The target is a bacterial thioesterase superfamily protein, or possibly one domain of it: MKPTHHLDPTLRVKTRPNDANKSGDIFGGWLMSQIDIAGAIAAARRSKGPVVTRSVKELNFLQPLFIYDIASFYTEVIQVGNTSMTVKVEVYAERYKEGETEFDEIKVSDAILVYVAVSKPGEKRLIPKS

The starting design is a 69-residue minibinder: GIVRTVKTDLIEIEVTDSLRIEVRPRSDDASEFFEVVRLLAGVDIKFKGGNLIADVDEELLERILEAVQ

Modelled complex:
Amino acid sequence: MKPTHHLDPTLRVKTRPNDANKSGDIFGGWLMSQIDIAGAIAAARRSKGPVVTRSVKELNFLQPLFIYDIASFYTEVIQVGNTSMTVKVEVYAERYKEGETEFDEIKVSDAILVYVAVSKPGEKRLIPKS
Amino acid sequence: GIVRTVKTDLIEIEVTDSLRIEVRPRSDDASEFFEVVRLLAGVDIKFKGGNLIADVDEELLERILEAVQ
Repeated sequence: MKPTHHLDPTLRVKTRPNDANKSGDIFGGWLMSQIDIAGAIAAARRSKGPVVTRSVKELNFLQPLFIYDIASFYTEVIQVGNTSMTVKVEVYAERYKEGETEFDEIKVSDAILVYVAVSKPGEKRLIPKS
Repeated sequence: GIVRTVKTDLIEIEVTDSLRIEVRPRSDDASEFFEVVRLLAGVDIKFKGGNLIADVDEELLERILEAVQ
């Protein structure tokens, strides 16, 4: 399967044994925390400053992420309000087959999260126009 | 059955006698909710209807409850 993204991911992480259960499946808690980190990076870049997570609108675990996969997190700011940003996050696993020079790219998760630009904790910040 | 409920302005955590937790947002500030998510990085979770569900041990539960108070 060809990669569905032509841009660099916001976050790319090599999975580790400590992130997996005994069956080799990466923990959902780890994945959810990485999704939030990726979304926050995108929102911070778009708003040129600190952000906090307001809510998770949608989170889907579609396929397992396995130990030895490389997880790539692709983000898109899909809506910008006065102080809020809605970010779509898609997560792909890069999985190599024995004896091949190519990897499979498998969509393992997607999410929609909302972030708020802040100047300090509890104080909302207007987002600069792009 | 539920044996403990902890509420803050931002989240509510219910704990069963089997140490299953259910974490509910109470506001549009998810900071405490994601603090709990980070503590759950080493466990399996379910995310259902905006609520987070996980089975924890006593040591992890104590850390979670301390982090949100």

The site spans a helical stretch of the target, including Gly29, Trp30, Met32 and Asp36, a strand running through Thr53, Arg54 and Val56, and nearby residues such as Phe27 and Phe61. The binder meets it with its first helix, the flanking loops and its fourth strand. Every structure and binding outcome here is computed, not measured. Each round mutates the binder, starting from the best design so far and comparing against it.

Do aspartate 28 to tyrosine and alanine 30 to glutamine compromise binding? Yes, predicted binding suffers. Both sit in a binder loop, where Asp28 rests against the target's Arg54 and Ala30 hydrogen bonds, backbone to backbone, with its Thr53 and Arg54. The variant cannot be placed reliably; larger side chains may crowd this close approach.

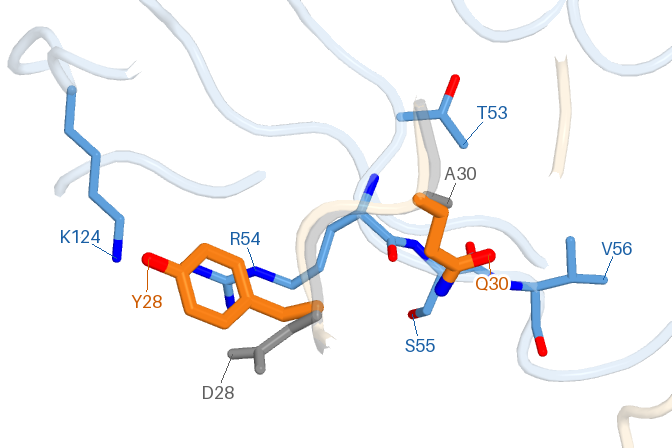
Alanine 30 to glutamine and aspartate 28 to tyrosine, overlaid near the target's Thr53 and Arg54, with old side chains gray, new ones orange and target residues blue. These views use one predicted model apiece and draw its polar contacts as dashes; the text goes by what most predictions agree on, which may be fewer bonds.

Are phenylalanine 34 to isoleucine and leucine 40 to phenylalanine favourable changes? No, the pair is predicted to be unfavourable. On the binder's helix, Phe34 covers the target's Met32, Asp36, Thr53 and Val56, while Leu40 only grazes its Gly29 and Trp30. No dependable arrangement emerges, and either mutation could be responsible.

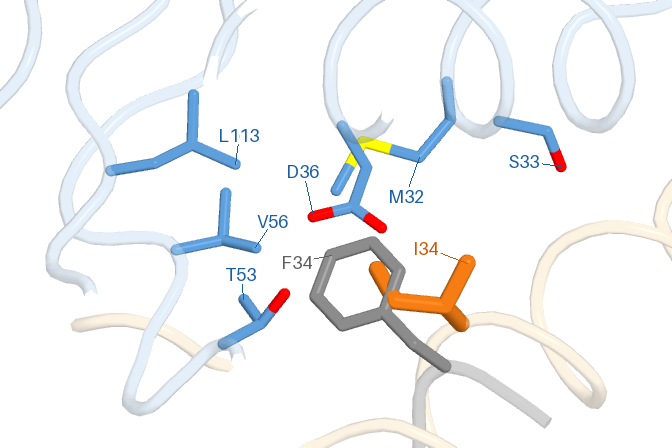
Phenylalanine 34 to isoleucine, with the target's Met32, Asp36, Thr53 and Val56.

Does the variant with aspartate 28 to tyrosine and valine 37 to isoleucine lose affinity? Yes, in the prediction it does. The binder's Val37 nestles against the target's Met32 and Ser33, where isoleucine must fit an extra carbon, and tyrosine removes a negative charge beside the target's Arg54. The variant's position is uncertain.

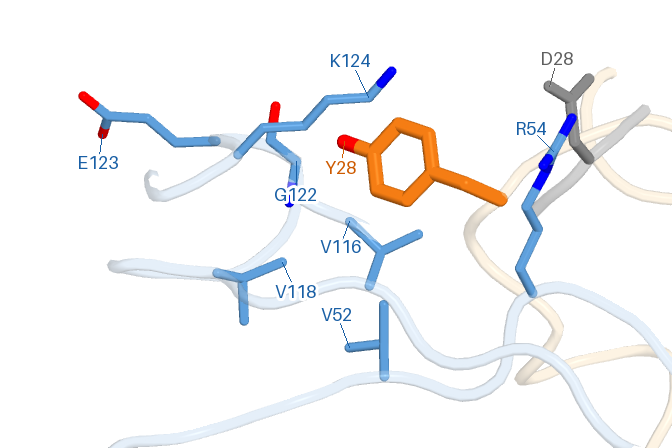
Aspartate 28 to tyrosine, with the target's Val52, Arg54 and Lys124.

Are leucine 40 to methionine and aspartate 44 to glycine likely to strengthen binding? No, they probably weaken it, according to the model. Both original residues are peripheral, with the binder's Asp44 brushing the target's Asn21, Phe27 and Gly28. Yet the variant finds no clear placement. Glycine might loosen the loop that holds position 44.

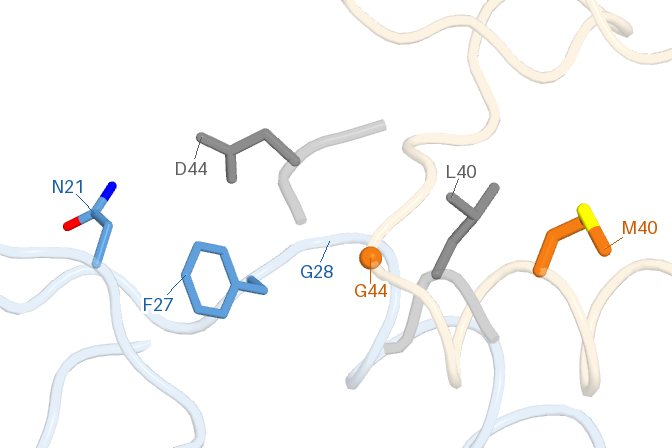
Aspartate 44 to glycine and leucine 40 to methionine, overlaid near the target's Asn21, Phe27 and Gly28.

If we mutate aspartate 44 to isoleucine alone, do we lose affinity? Yes, computed affinity falls, and the binding geometry becomes uncertain. The aspartate's light contacts do not explain this. A small polar side chain may suit this loop, near the target's Asn21, better than a branched hydrophobic one.

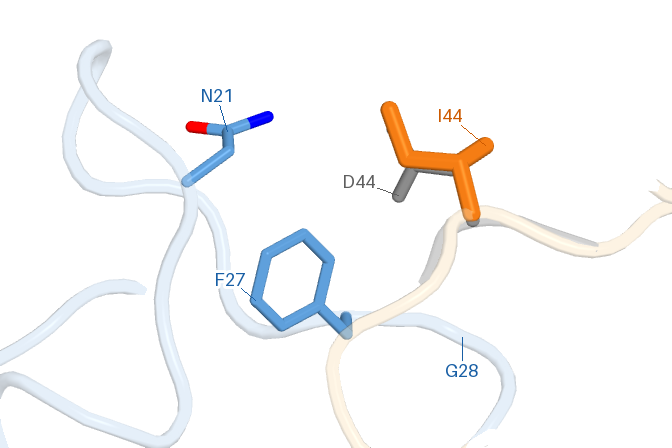
Aspartate 44 to isoleucine, overlaid near the target's Asn21, Phe27 and Gly28.

With phenylalanine 33 to leucine and leucine 40 to phenylalanine, is binding better or worse? Worse; predicted binding drops. The binder's Phe33 lays its ring against the target's Met32, a common pairing of aromatic ring and sulfur that leucine cannot reproduce. With no trustworthy model of the variant, however, the added bulk at position 40 remains equally suspect.

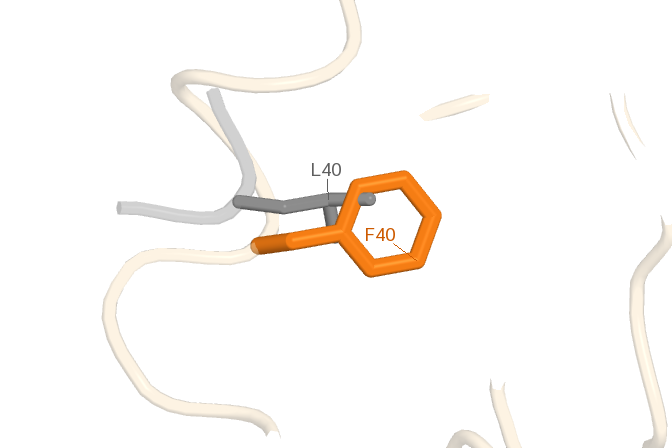
Leucine 40 to phenylalanine, with no target residue close enough to draw.

Does arginine 38 to tyrosine compromise binding? It doesn't; it is predicted to strengthen it, and the mutation is carried forward. On the binder's helix, arginine only skims the target's Ser33 and Asp36. Tyrosine lies against that serine and hydrogen bonds to the aspartate, so a rigid ring with a hydroxyl seems to fit better than a flexible positive charge. The binder's Asp28 also gains a salt bridge to the target's Arg54, and its Val37 a backbone hydrogen bond to the target's Ser33, although its Ala41 stops nestling against the target's Trp30.

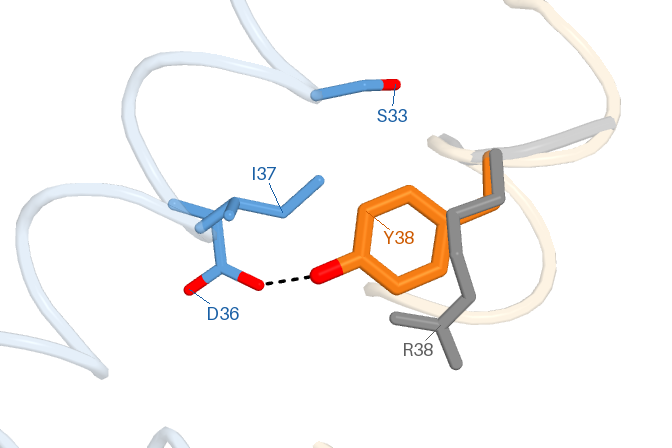
Arginine 38 to tyrosine, with the target's Ser33, Asp36 and Ile37.

Is isoleucine 45 to methionine a favourable change? No, it is predicted to be strongly unfavourable. From a binder loop, Ile45 fits among the target's Gly28, Gly29, Met32 and Phe61. With methionine, no convincing complex forms. Both are hydrophobic, so the compact, branched shape is probably what matters.

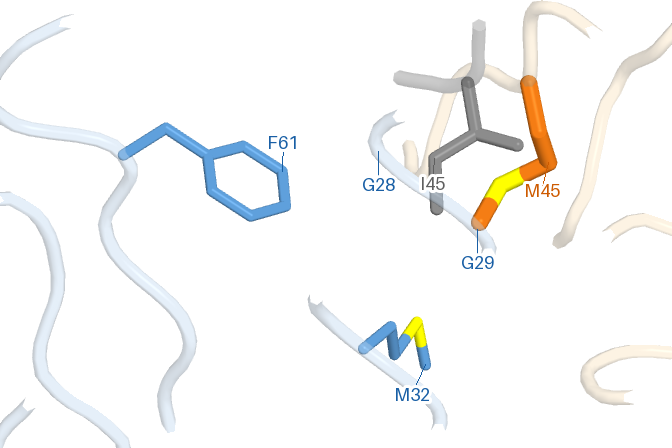
Isoleucine 45 to methionine, with the target's Gly28, Gly29, Met32 and Phe61.

Does the variant with phenylalanine 34 to methionine and alanine 41 to tryptophan lose affinity? Yes, modelled affinity is lost. The binder's Trp41 keeps the backbone hydrogen bond to the target's Trp30 and adds contact with that residue and Ser33. But the binder's Met34 reaches only the target's Asp36 and Thr53, giving up Met32 and Val56, and the binder's Phe33 also leaves that methionine. The losses may outweigh the gains.

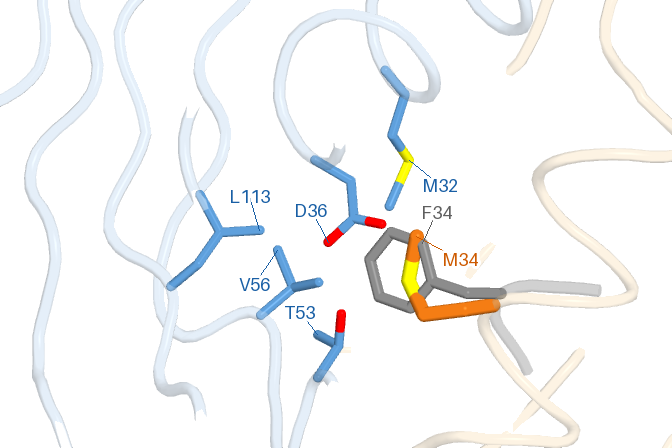
Phenylalanine 34 to methionine, with the target's Met32, Asp36, Thr53 and Val56.

Are leucine 40 to glutamate and aspartate 44 to glutamate likely to strengthen binding? No, they are expected to weaken it greatly. The binder's Asp44 now hydrogen bonds to the target's Asn21. Glutamate keeps the charge but may be too long there, while at position 40 it puts a charge near the target's Trp30. The variant has no reliable placement to distinguish these explanations.

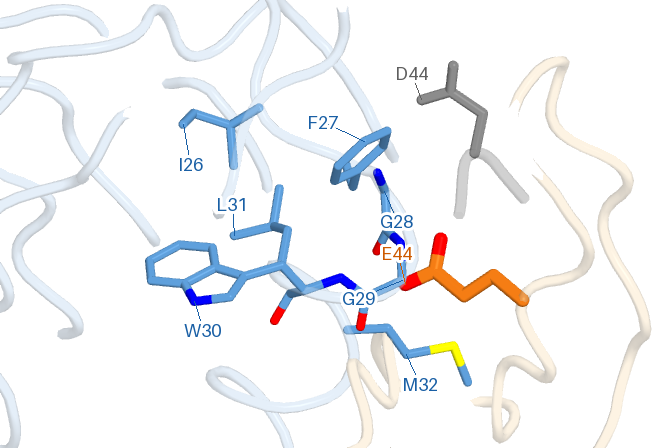
Aspartate 44 to glutamate, overlaid near the target's Phe27, Gly28 and Gly29.

If we mutate phenylalanine 34 to methionine and valine 43 to glutamate, do we lose affinity? No, we are predicted to gain it, and both mutations are kept. The binder's Met34 again touches only the target's Asp36 and Thr53, and its loop residue Glu43 retains valine's backbone hydrogen bond to the target's Gly29. These contacts do not explain the gain. Since methionine features in both a loss and a gain, its partner mutation evidently matters.

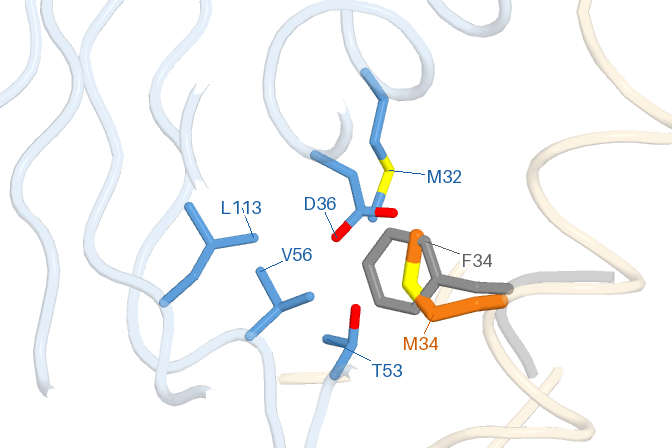
Phenylalanine 34 to methionine, with the target's Met32, Asp36, Thr53 and Val56.

With alanine 41 to glutamate and glutamate 43 to leucine, is binding better or worse? Worse, by the prediction. Both positions keep their backbone hydrogen bonds, to the target's Trp30 and Gly29 respectively, and the binder's Asp44 even gains one to the backbone of the target's Gly28. The contacts leave this loss unexplained.

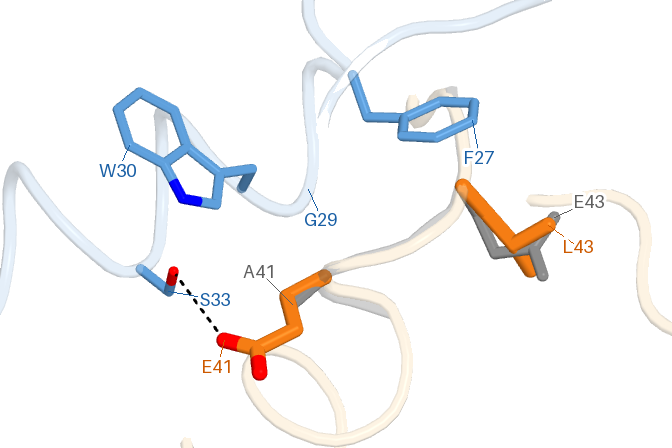
Alanine 41 to glutamate and glutamate 43 to leucine, with the target's Phe27, Gly29 and Trp30.

Do serine 31 to aspartate and phenylalanine 47 to leucine compromise binding? Yes, predicted binding is severely compromised. The binder's Ser31 makes only glancing contact with the target's Thr53, whereas Phe47, on its fourth strand, spans the target's hydrophobic Met32, Val56 and Leu59. The variant cannot be positioned with confidence. Leucine may underfill that patch, though the new charge could also contribute.

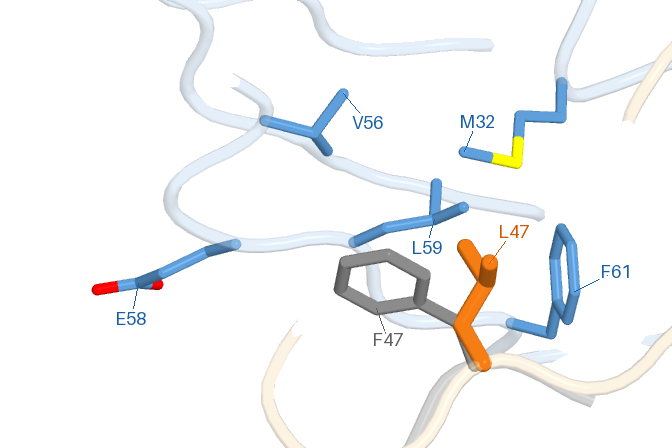
Phenylalanine 47 to leucine, overlaid near the target's Met32, Val56 and Leu59.

Are valine 37 to leucine and glutamate 43 to methionine favourable changes? No, they are computed to be very unfavourable. The binder's Leu37 still meets the target's Met32, and its Met43 keeps the backbone bond to the target's Gly29. Further away, however, the binder's Ala30 loses both its hydrogen bond and its close fit with the target's Thr53. Perhaps the larger leucine nudges the helix outward.

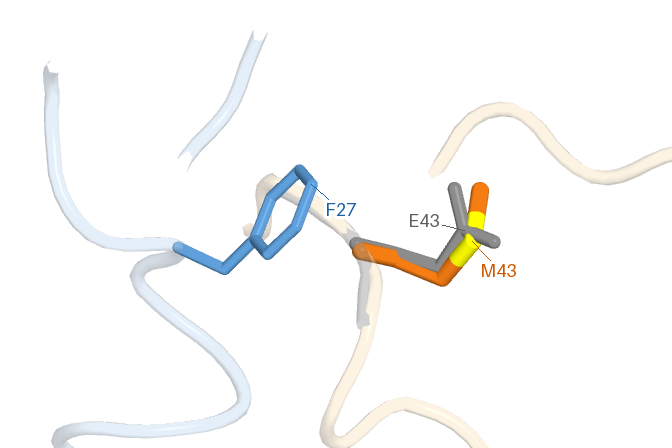
Glutamate 43 to methionine, with the target's Phe27.

Does the variant with glutamate 14 to serine and glycine 42 to glutamine lose affinity? No, it gains predicted affinity and becomes the best design so far. Position 14, on the binder's second strand, makes no lasting target contact with either residue. In the loop, glycine scarcely reaches the target's Phe27, while glutamine rests against it. That added surface is a plausible cause, although neither mutation is tested alone.

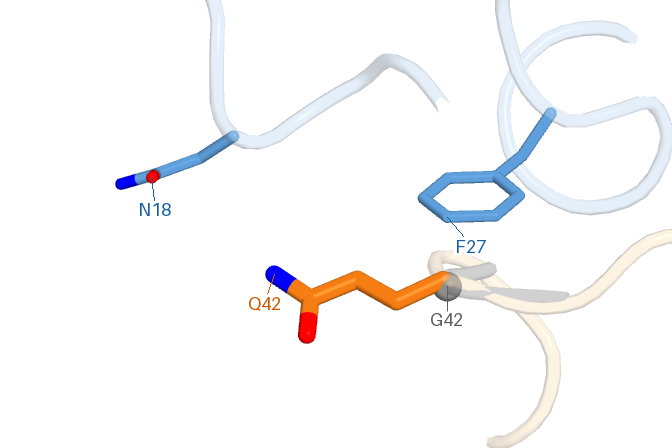
Glycine 42 to glutamine, with the target's Asn18 and Phe27.

Are glutamate 43 to methionine and phenylalanine 47 to isoleucine likely to strengthen binding? No, the model has them weakening it sharply. The backbone bond from position 43 to the target's Gly29 survives. The binder's Ile47 reaches the target's Met32 and Leu59 but misses Val56, again suggesting a need for the broad ring. However, Met43 also appears in an earlier large loss and may share responsibility.

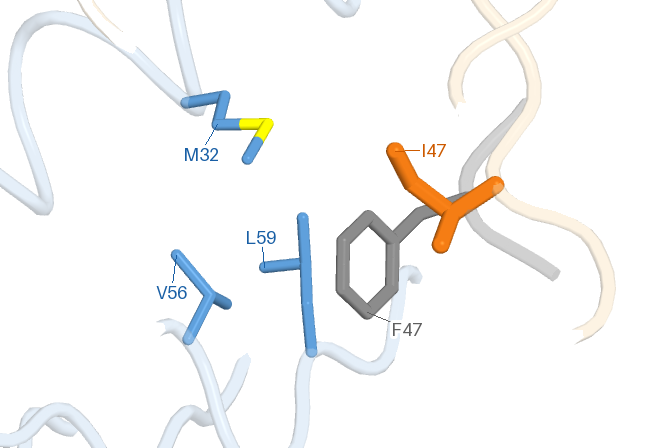
Phenylalanine 47 to isoleucine, with the target's Met32, Val56 and Leu59.

If we mutate alanine 41 to proline and glutamate 43 to valine, do we lose affinity? Yes, predicted affinity falls. The binder's Pro41, which has no backbone amide hydrogen, loses the bond to the target's Trp30 and merely skirts the surface. Its Val43 still bonds to the target's Gly29. The binder's Tyr38 gains contact with the target's Asp36 and Ile37, apparently too little to compensate.

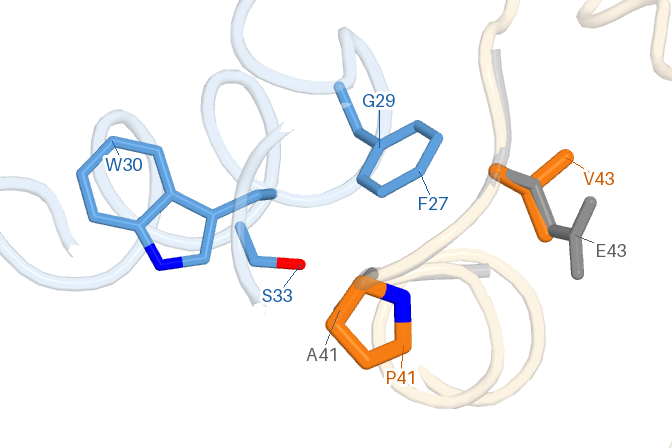
Alanine 41 to proline and glutamate 43 to valine, with the target's Phe27, Gly29 and Trp30.

With aspartate 28 to tyrosine and aspartate 44 to isoleucine, is binding better or worse? Much worse; predicted binding drops steeply, with no well-defined complex. Tyrosine cannot form the salt bridge that the binder's Asp28 makes with the target's Arg54. Isoleucine replaces an aspartate lying lightly against the target's Asn21, a mutation already unfavourable alone.

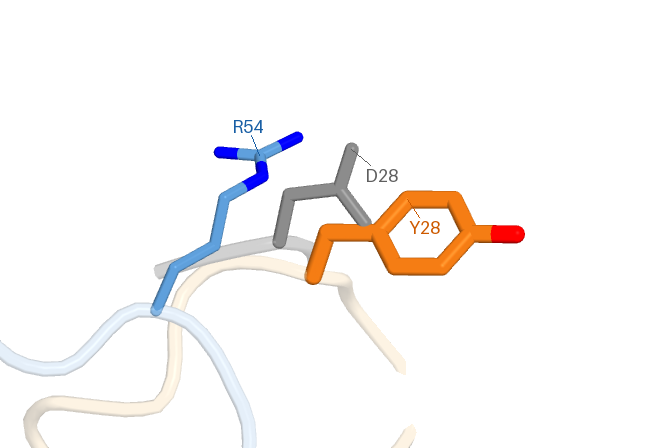
Aspartate 28 to tyrosine, with the target's Arg54.

Does alanine 41 to valine compromise binding? Yes, heavily, in the prediction. Alanine's backbone bonds to the target's Trp30, but with valine the binder settles in a different pose, and this residue meets the target's Ala44, Arg45 and Lys48 instead. Branching next to the backbone may disturb the loop's original fit.

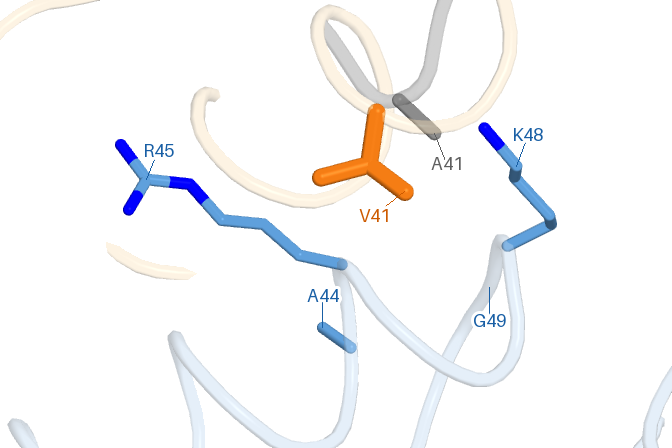
Alanine 41 to valine, with the designs superposed near the target's Ala44, Arg45 and Lys48.

The best design overall carries glutamate 14 to serine, phenylalanine 34 to methionine, arginine 38 to tyrosine, glycine 42 to glutamine and valine 43 to glutamate. It is predicted to bind far better than the start, with a confidently modelled interface.

Its sequence is: GIVRTVKTDLIEISVTDSLRIEVRPRSDDASEFMEVVYLLAQEDIKFKGGNLIADVDEELLERILEAVQ

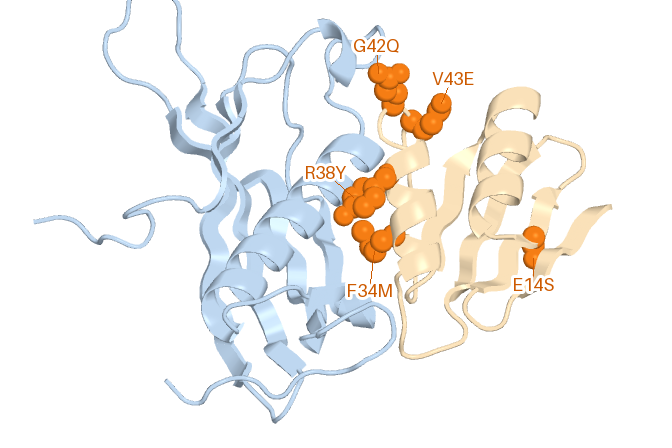
The final complex, with the target pale blue, the binder pale orange and side chains that differ from the start as orange spheres.

What does this target want from a binder? The predictions favour hydrophobic cover around the target's Met32, supplied by the binder's Phe33, Val37, Ile45 and Phe47, with a branched side chain at 45 and probably a broad ring at 47. They favour tyrosine at 38 for the target's Ser33 and Asp36, and aspartate at 28 for its Arg54. Backbone hydrogen bonds come from the binder's Ala30, Ala41 and Glu43, and the alanines appear best left small. The binder's Met34, Gln42 and Glu43 belong to the favoured combination, though none is tested alone.

The predictions argue against methionine at 45, valine at 41 and replacing Asp44, however light its contacts look. With less certainty, because the mutations come in pairs, they also discourage shrinking Phe33 or Phe47, enlarging Val37, replacing Asp28 or Leu40, and putting proline at 41.